# An antibody Fv against ThiS

The target was the thiamine biosynthesis protein ThiS from an unclassified Arthrobacter.

Target sequence: MSFTLNGQPRNTVSVSTLKHLITELTGRELTDAGQPIDKKQLGIAVAVNAELVPRTRWVEVTIQNGDDIEILTAVQGG

Starting Fv (heavy chain H: and light chain L:, each numbered sequentially): VH: EVQLVQSGAEVKKPGASVKVSCKASGYTFTSSPIHWVRQAPGQGLEWMGRINPSDGRTNYAQKFQGRVTMTRDTSISTAYMELSRLRSDDTAVYYCARNSLRYWGQGTLVTVSS VL: QSVLTQPPSVSEAPRQRVTISCSGSSSNSEYYIVHWYQQLPGKAPKLLIYYIKPADAGVSDRFSGSKSGTSASLAISGLQSEDEADYYCAAAISGNGTFVFGGGTKLTVL

Predicted starting complex, target first:
Amino acid sequence: MSFTLNGQPRNTVSVSTLKHLITELTGRELTDAGQPIDKKQLGIAVAVNAELVPRTRWVEVTIQNGDDIEILTAVQGG
Amino acid sequence: EVQLVQSGAEVKKPGASVKVSCKASGYTFTSSPIHWVRQAPGQGLEWMGRINPSDGRTNYAQKFQGRVTMTRDTSISTAYMELSRLRSDDTAVYYCARNSLRYWGQGTLVTVSS
Amino acid sequence: QSVLTQPPSVSEAPRQRVTISCSGSSSNSEYYIVHWYQQLPGKAPKLLIYYIKPADAGVSDRFSGSKSGTSASLAISGLQSEDEADYYCAAAISGNGTFVFGGGTKLTVL
């Protein structure tokens, strides 16, 4: 699988959902609603192909070959 | 260095078709969609569509549905945009762009005149 | 019919600050995000602001983006003559995979 994360090409064979990706990148365990289990603010938002994806959809959104994924930090209310 | 290099300017008659190429280098061609955007002289930017180079899936702006075809050849890292049944108001600079319109080609002027 | 509305032109004196607005015509989703492009005369557009963040390290911190409700703004501080350009807002339209540009704003530095 090949996609772009924050402008850099990524190759992987096992990335399935945005939730899985965010857990790998942050080390934070998340609920299926995209909330951190430790209840501390995550401080990020995620866009796929320039469109914002709400946290509640991260568990269901699969990463496709050729997706542009942007992780936005310091976004108000994350 | 990421580059998108487009084919040269073209002059076409009304009713003809044009096919513009966009050759990518400096990144993994299949990792990011290629978009096509045009700009008529003195006018704004107009999004035409995109192609996912990994599987060839396309999304077209409704205005161009039925007249535009976007393709790619992954063996030479090249995307193509073909616009058919050209009219004089299709005269424009045609751009390719990638990574959610972050990187742009140099543009290709297509002139449609009788 | 444009989804995004921009003023056709703005002008301001050197070293001053200018804002360029971009408002949606029908979308009220909090997920609606706007990007900003600069087009210098005779050049391809350049992404300046992805939502509210500079596109890369080469974008001057004089440029900033903000959002308030269904409106977005590009602010340019410390205006310089090289900032004279056309500026476009753009958004990916939710639910159908399309992109739309605003009509563009010509900035003149007087």

All structures and binding effects described here were computed, and would need to be confirmed by experiment.

## Trial 1: H:N99R

The predicted effect of H:N99R was favorable for binding. In CDR-H3, asparagine had rested against target D68 and hydrogen-bonded to it. Arginine formed salt bridges with target D68 and E70 and lay against target T4. Its long, positively charged side chain apparently suited this acidic patch well enough to outweigh the loss of H:S31's packing with target S2 and F3 and its backbone-to-backbone hydrogen bond with T4. The variant became the best design so far.

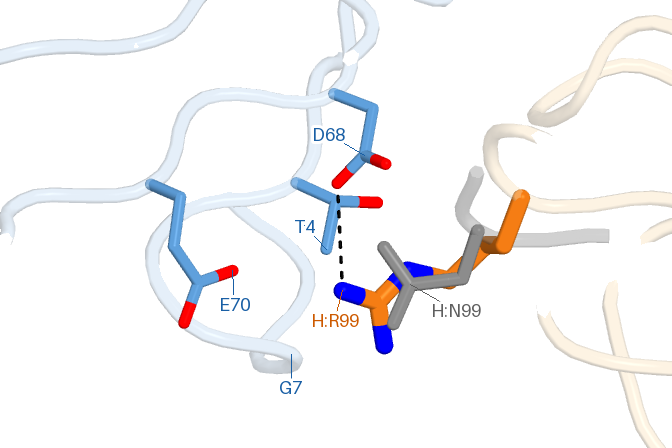
H:N99R near target T4, G7, D68 and E70, with the old side chain in gray, the new one in orange and target residues in blue. Only one of the repeated predictions is pictured each time, with dashes for its possible hydrogen bonds; some don't hold up in repeat predictions, and the text doesn't count them.

## Trial 2: L:Y31R

With L:Y31R, the binder was predicted to hold the target about as well as the best design so far. This CDR-L1 tyrosine had only grazed target L52. Arginine leaned on target P54 instead, while L:I33 gained contact with target A50. The new side chain found no salt bridge, and these small shifts seemed to bring no net benefit. Tyrosine was retained.

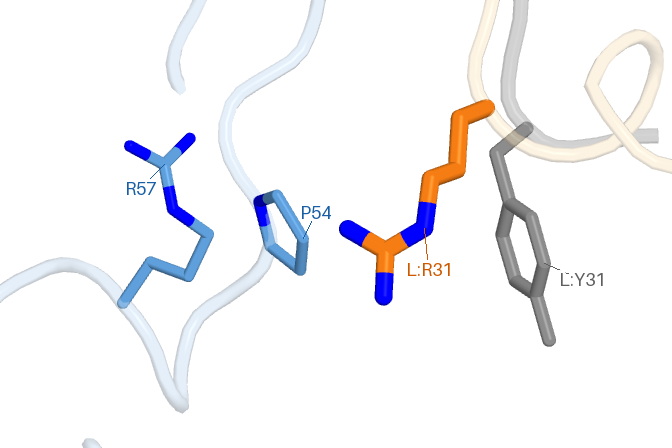
L:Y31R beside target P54 and R57.

## Trial 3: H:R99K

The binder was changed by H:R99K, and predicted binding was impaired. Lysine touched target T4 and D68 and hydrogen-bonded to the backbone of G66, but the salt bridges to D68 and E70 were gone. New contacts from H:S100, H:R102 and L:Y50 did not compensate. Positive charge alone was evidently insufficient: arginine's broad guanidinium group can probably span neighboring carboxylates in a way that lysine's compact amine cannot. Arginine stayed.

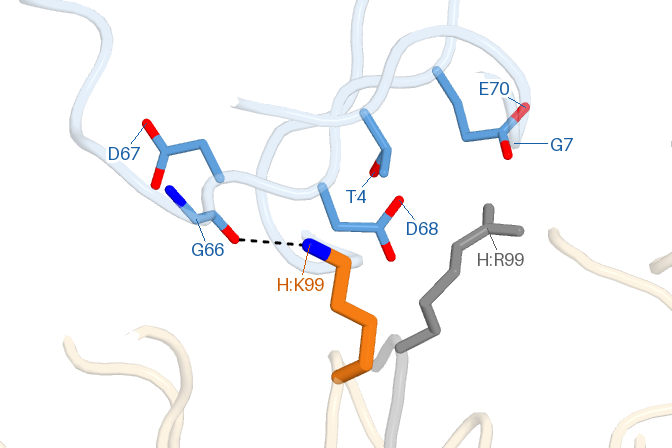
H:R99K among target T4, G66, D68 and E70.

## Trial 4: H:R99E

In silico, H:R99E sharply lowered affinity for the target. The variant could not be placed reliably, so its contacts were unknown. Glutamate would put a negative charge where arginine had paired with target D68 and E70, and repulsion in place of attraction was the likely cause. The mutation was discarded.

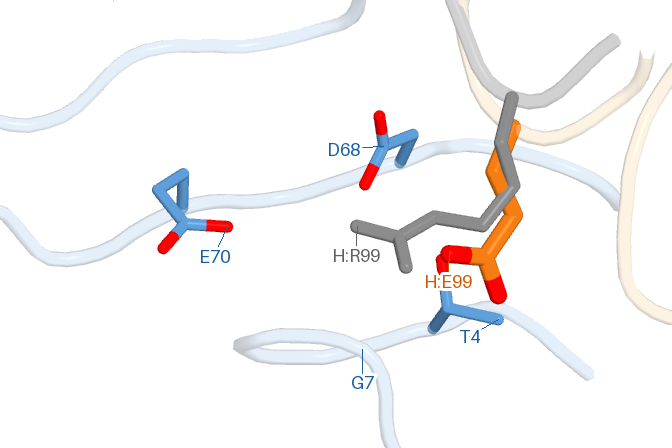
H:R99E with target T4, G7, D68 and E70.

## Trial 5: L:Y31F/L:Y51T/L:F99N

The outcome of L:Y31F/L:Y51T/L:F99N was a large predicted loss of binding, with no dependable model of the complex. Beforehand, L:Y31 had brushed target L52, L:Y51 in CDR-L2 had brushed target L72, and L:F99 in CDR-L3 had sat against target A50. The mutations removed a hydroxyl at the first site and replaced aromatic rings with small polar groups at the others. Reduced nonpolar contact was a plausible cause, but no single mutation could be blamed, and none was kept.

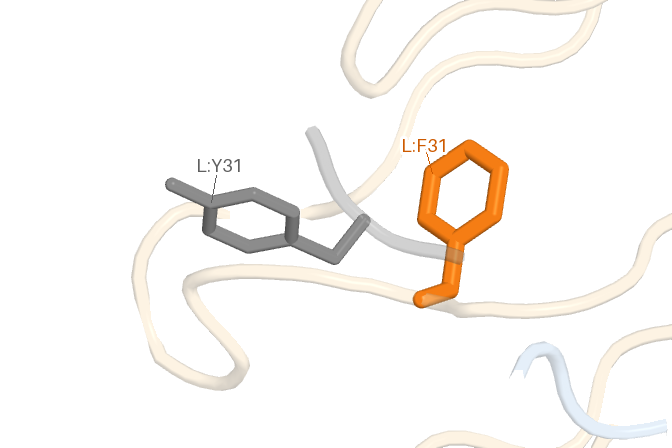
L:Y31F laid onto the earlier design's pose, with no target residue close enough to be drawn.

## Trial 6: L:I33V

L:I33V was computed to favor binding. Valine, shorter than isoleucine by a methylene group, preserved this CDR-L1 position's hydrophobic contact with target L52. Elsewhere, H:R99 exchanged its contact with target T4 for one with G7. The smaller side chain may have let the surfaces settle differently, but the contacts did not clearly explain the gain. This variant, carrying H:N99R/L:I33V, became the best design so far.

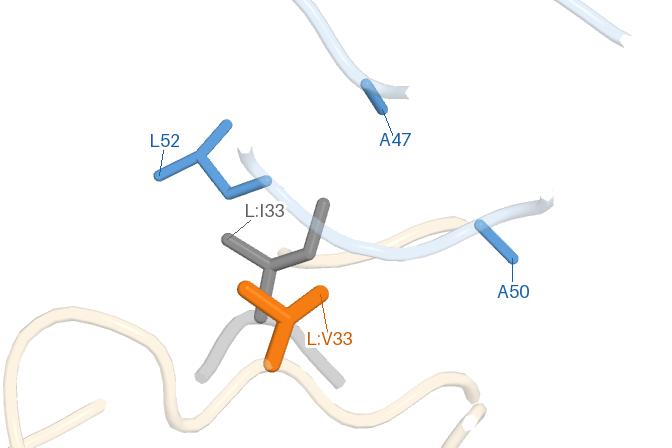
L:I33V facing target A47, A50 and L52.

## Trial 7: L:Y31K

Once L:Y31K was introduced, the binder was expected to hold the target more loosely. In the best design so far, the tyrosine lay against target P54, whereas lysine made no lasting contact. H:S54 also lost a hydrogen bond to target N65, and H:R99 lost its contact with G7. Since arginine had been tolerated here earlier, charge alone was an unlikely explanation. A flat group, whether ring or guanidinium, may simply rest better on proline. Tyrosine remained.

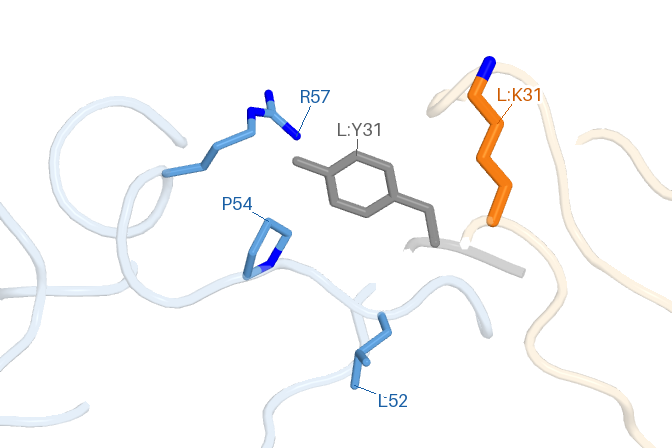
L:Y31K near target L52, P54 and R57.

## Trial 8: L:Y51R

The mutation L:Y51R was followed by severe impairment of predicted binding, and no trustworthy bound arrangement emerged. Tyrosine had made only glancing contact with target L52 and L72. A charged group would be poorly accommodated beside these leucines, although such light contacts did not fully account for so large a loss. The mutation was not carried forward.

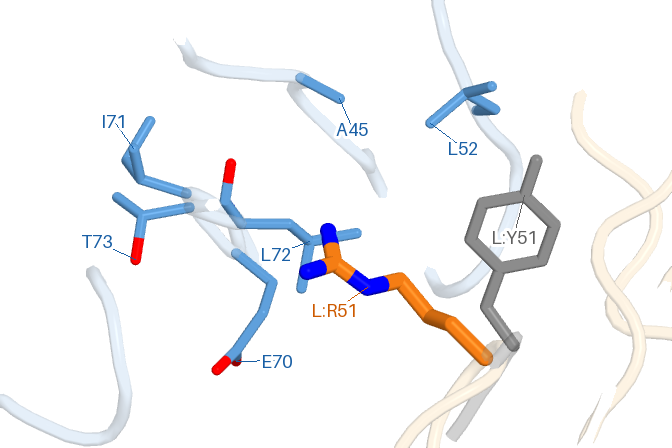
L:Y51R laid onto the earlier design's pose, near target L52, E70, L72 and T73.

## Trial 9: L:V33M

In silico, L:V33M left affinity essentially unchanged. Valine had contacted target L52, and the longer, flexible methionine reached A47 and E51 as well. L:E30 also came to rest on target P54. The site thus had room for a larger nonpolar side chain, but touching more of the target did not in itself improve the prediction. Valine stayed in the best design so far.

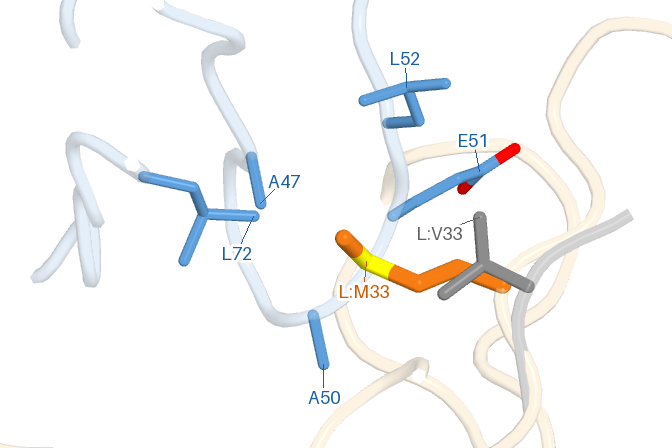
L:V33M among target A47, A50, E51, L52 and L72.

## Trial 10: L:Y51W

The predicted outcome of L:Y51W was a large loss of binding. Where tyrosine had skimmed target L52 and L72, tryptophan pressed against L72 and hydrogen-bonded to the backbone of T73. These contacts looked attractive, but they belonged to a different binding pose. The larger ring may not have fitted the original arrangement, which suggested that size mattered here as well as chemistry. Tyrosine was kept.

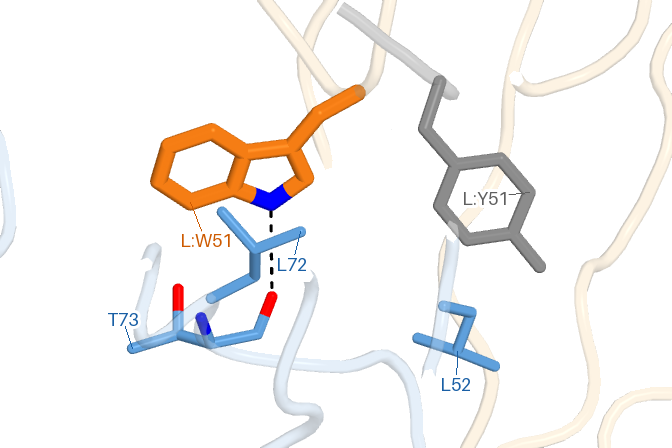
L:Y51W with target L52, L72 and T73.

## Trial 11: H:T30S/L:Y50R/L:A92V

The combination H:T30S/L:Y50R/L:A92V was predicted to be strongly unfavorable for binding, and the pose became uncertain. H:T30 in CDR-H1 had scarcely reached target S2. The framework residue L:Y50, however, had covered target A47, A50, E70 and L72, while L:A92 in CDR-L3 had nestled against A50 and E51. Putting a charge on a largely nonpolar surface, or a branched side chain in alanine's place, could each have been costly. Their effects could not be separated, and all were dropped.

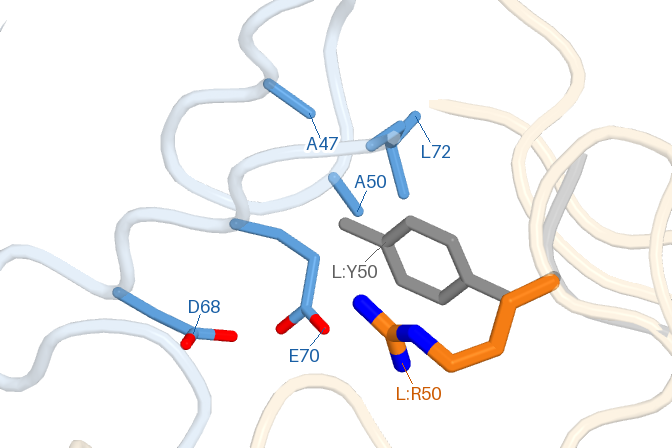
L:Y50R laid onto the earlier design's pose, near target A47, A50, D68, E70 and L72.

## Trial 12: L:A92L

With L:A92L alone, the binder was predicted to bind far more loosely, and the complex could not be modelled with confidence. Alanine's methyl group had fitted against the target loop at A50 and E51. Leucine probably needed more room than this close approach allowed. Crowding would also fit the preceding result with valine, without proving its cause. Alanine was retained.

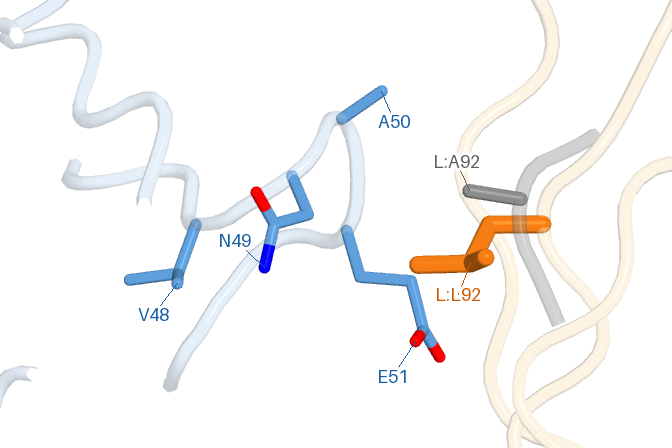
L:A92L laid onto the earlier design's pose, beside target V48, N49, A50 and E51.

## Trial 13: L:G95P

The binder was changed by L:G95P, which weakened binding in the model. The backbone of this CDR-L3 glycine had hydrogen-bonded to target E51, whereas proline had no persistent contact with the target. Proline lacks an amide hydrogen and restricts the shape of a loop, and either property could have cost that bond. Glycine stayed.

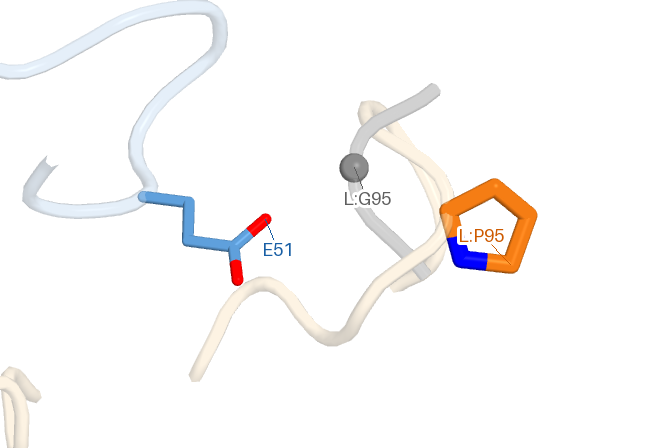
L:G95P next to target E51.

## Trial 14: L:Y51K

In silico, L:Y51K greatly reduced affinity and left no credible pose. Like arginine, lysine would bring a flexible, charged side chain to the place where tyrosine lightly met target L52 and L72. Together with the tryptophan result, this suggested a need for an uncharged ring of about tyrosine's size, perhaps partly to support the binder's own loops. The mutation was set aside.

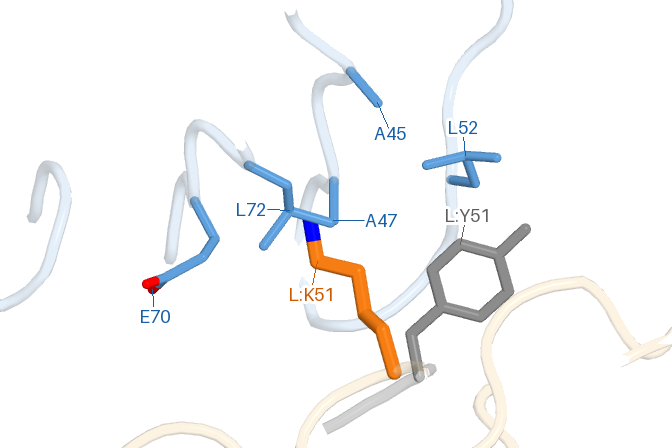
L:Y51K laid onto the earlier design's pose, near target A47, L52, E70 and L72.

## Trial 15: L:F99M

The outcome of L:F99M was a loss of predicted binding. Phenylalanine had lain against target A50, but methionine kept no steady hold on the target. Both are hydrophobic, so the difference probably came from shape: a rigid ring offers a small alanine side chain a ready-made surface, while a flexible chain can drift away. Phenylalanine remained.

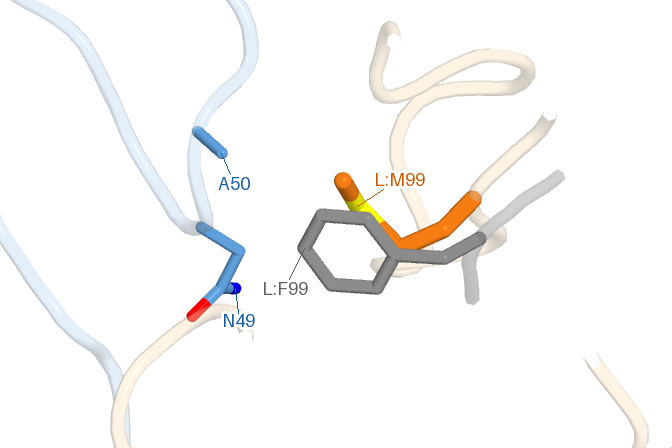
L:F99M beside target N49 and A50.

## Trial 16: L:V33M/L:I93K/L:S94G

The computed effect of L:V33M/L:I93K/L:S94G was favorable for binding. Methionine extended valine's contact with target L52 to include A47 and L72. In CDR-L3, L:K93 and L:G94 only brushed target E51, as their predecessors had, and H:S54 lost a hydrogen bond to target N65.

Because L:V33M alone had been neutral, the gain presumably depended on one or both CDR-L3 mutations, possibly together with methionine. Lysine might complement the charge of E51, although no salt bridge appeared, and glycine might relax the loop. The contacts did not settle the question. All three mutations were kept.

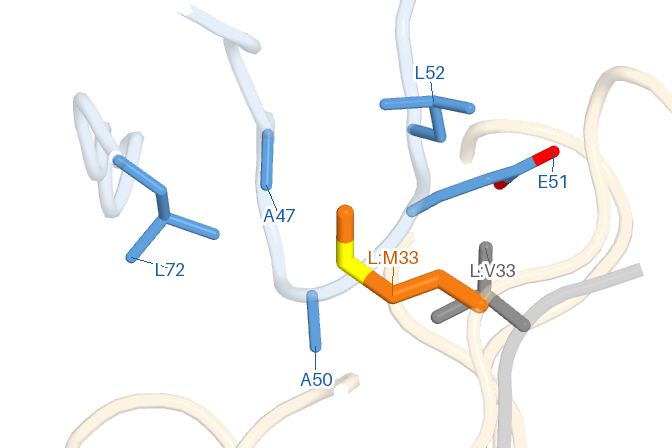
L:V33M among target A47, A50, E51, L52 and L72.

## The final design and what the target favors

The best design overall came from trial 16 and differed from the start by H:N99R/L:I33M/L:I93K/L:S94G. It was predicted to bind far better than the starting Fv, with moderate confidence in the modelled interface.

Final sequence: VH: EVQLVQSGAEVKKPGASVKVSCKASGYTFTSSPIHWVRQAPGQGLEWMGRINPSDGRTNYAQKFQGRVTMTRDTSISTAYMELSRLRSDDTAVYYCARRSLRYWGQGTLVTVSS VL: QSVLTQPPSVSEAPRQRVTISCSGSSSNSEYYMVHWYQQLPGKAPKLLIYYIKPADAGVSDRFSGSKSGTSASLAISGLQSEDEADYYCAAAKGGNGTFVFGGGTKLTVL

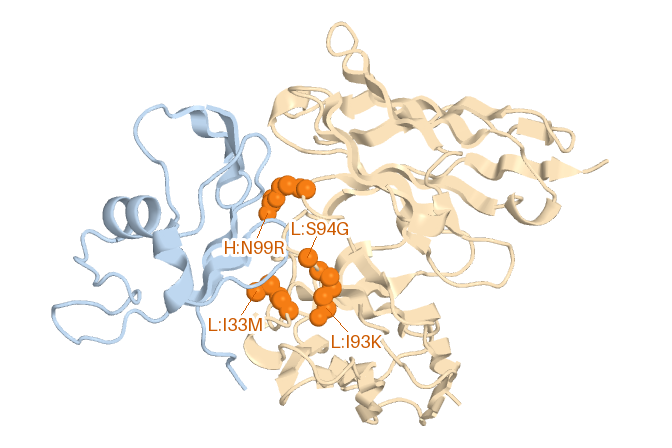
The final complex, with the target in pale blue, the binder in pale orange and the side chains that differ from the start as orange spheres.

At the target's acidic patch, D68 and E70, the predictions favored arginine at H:99 over asparagine, lysine and especially glutamate. H:S100 added a hydrogen bond to D68 and H:R102 a salt bridge to E70, while H:P33 and H:N52 met the target loop at G66 and N65. These supporting positions were not varied.

On the nonpolar surface formed by target A47, A50, L52 and L72, the predictions favored hydrophobic side chains of suitable shape: valine or methionine at L:33, tyrosine at L:51 and phenylalanine at L:99. L:Y50 lay broadly across this surface, though it was never changed alone. By target P54, tyrosine or arginine served at L:31, whereas lysine did not.

At the target's A50–E51 loop, the predictions favored a close approach, with a small alanine at L:92, glycine at L:95 and L:H35 hydrogen-bonding to the A50 backbone. Lysine at L:93 and glycine at L:94 were supported only in combination with L:M33. The changes to avoid, according to the models, were negative charge facing D68 and E70, positive charge or extra bulk at L:51, a large side chain at L:92, and proline at L:95.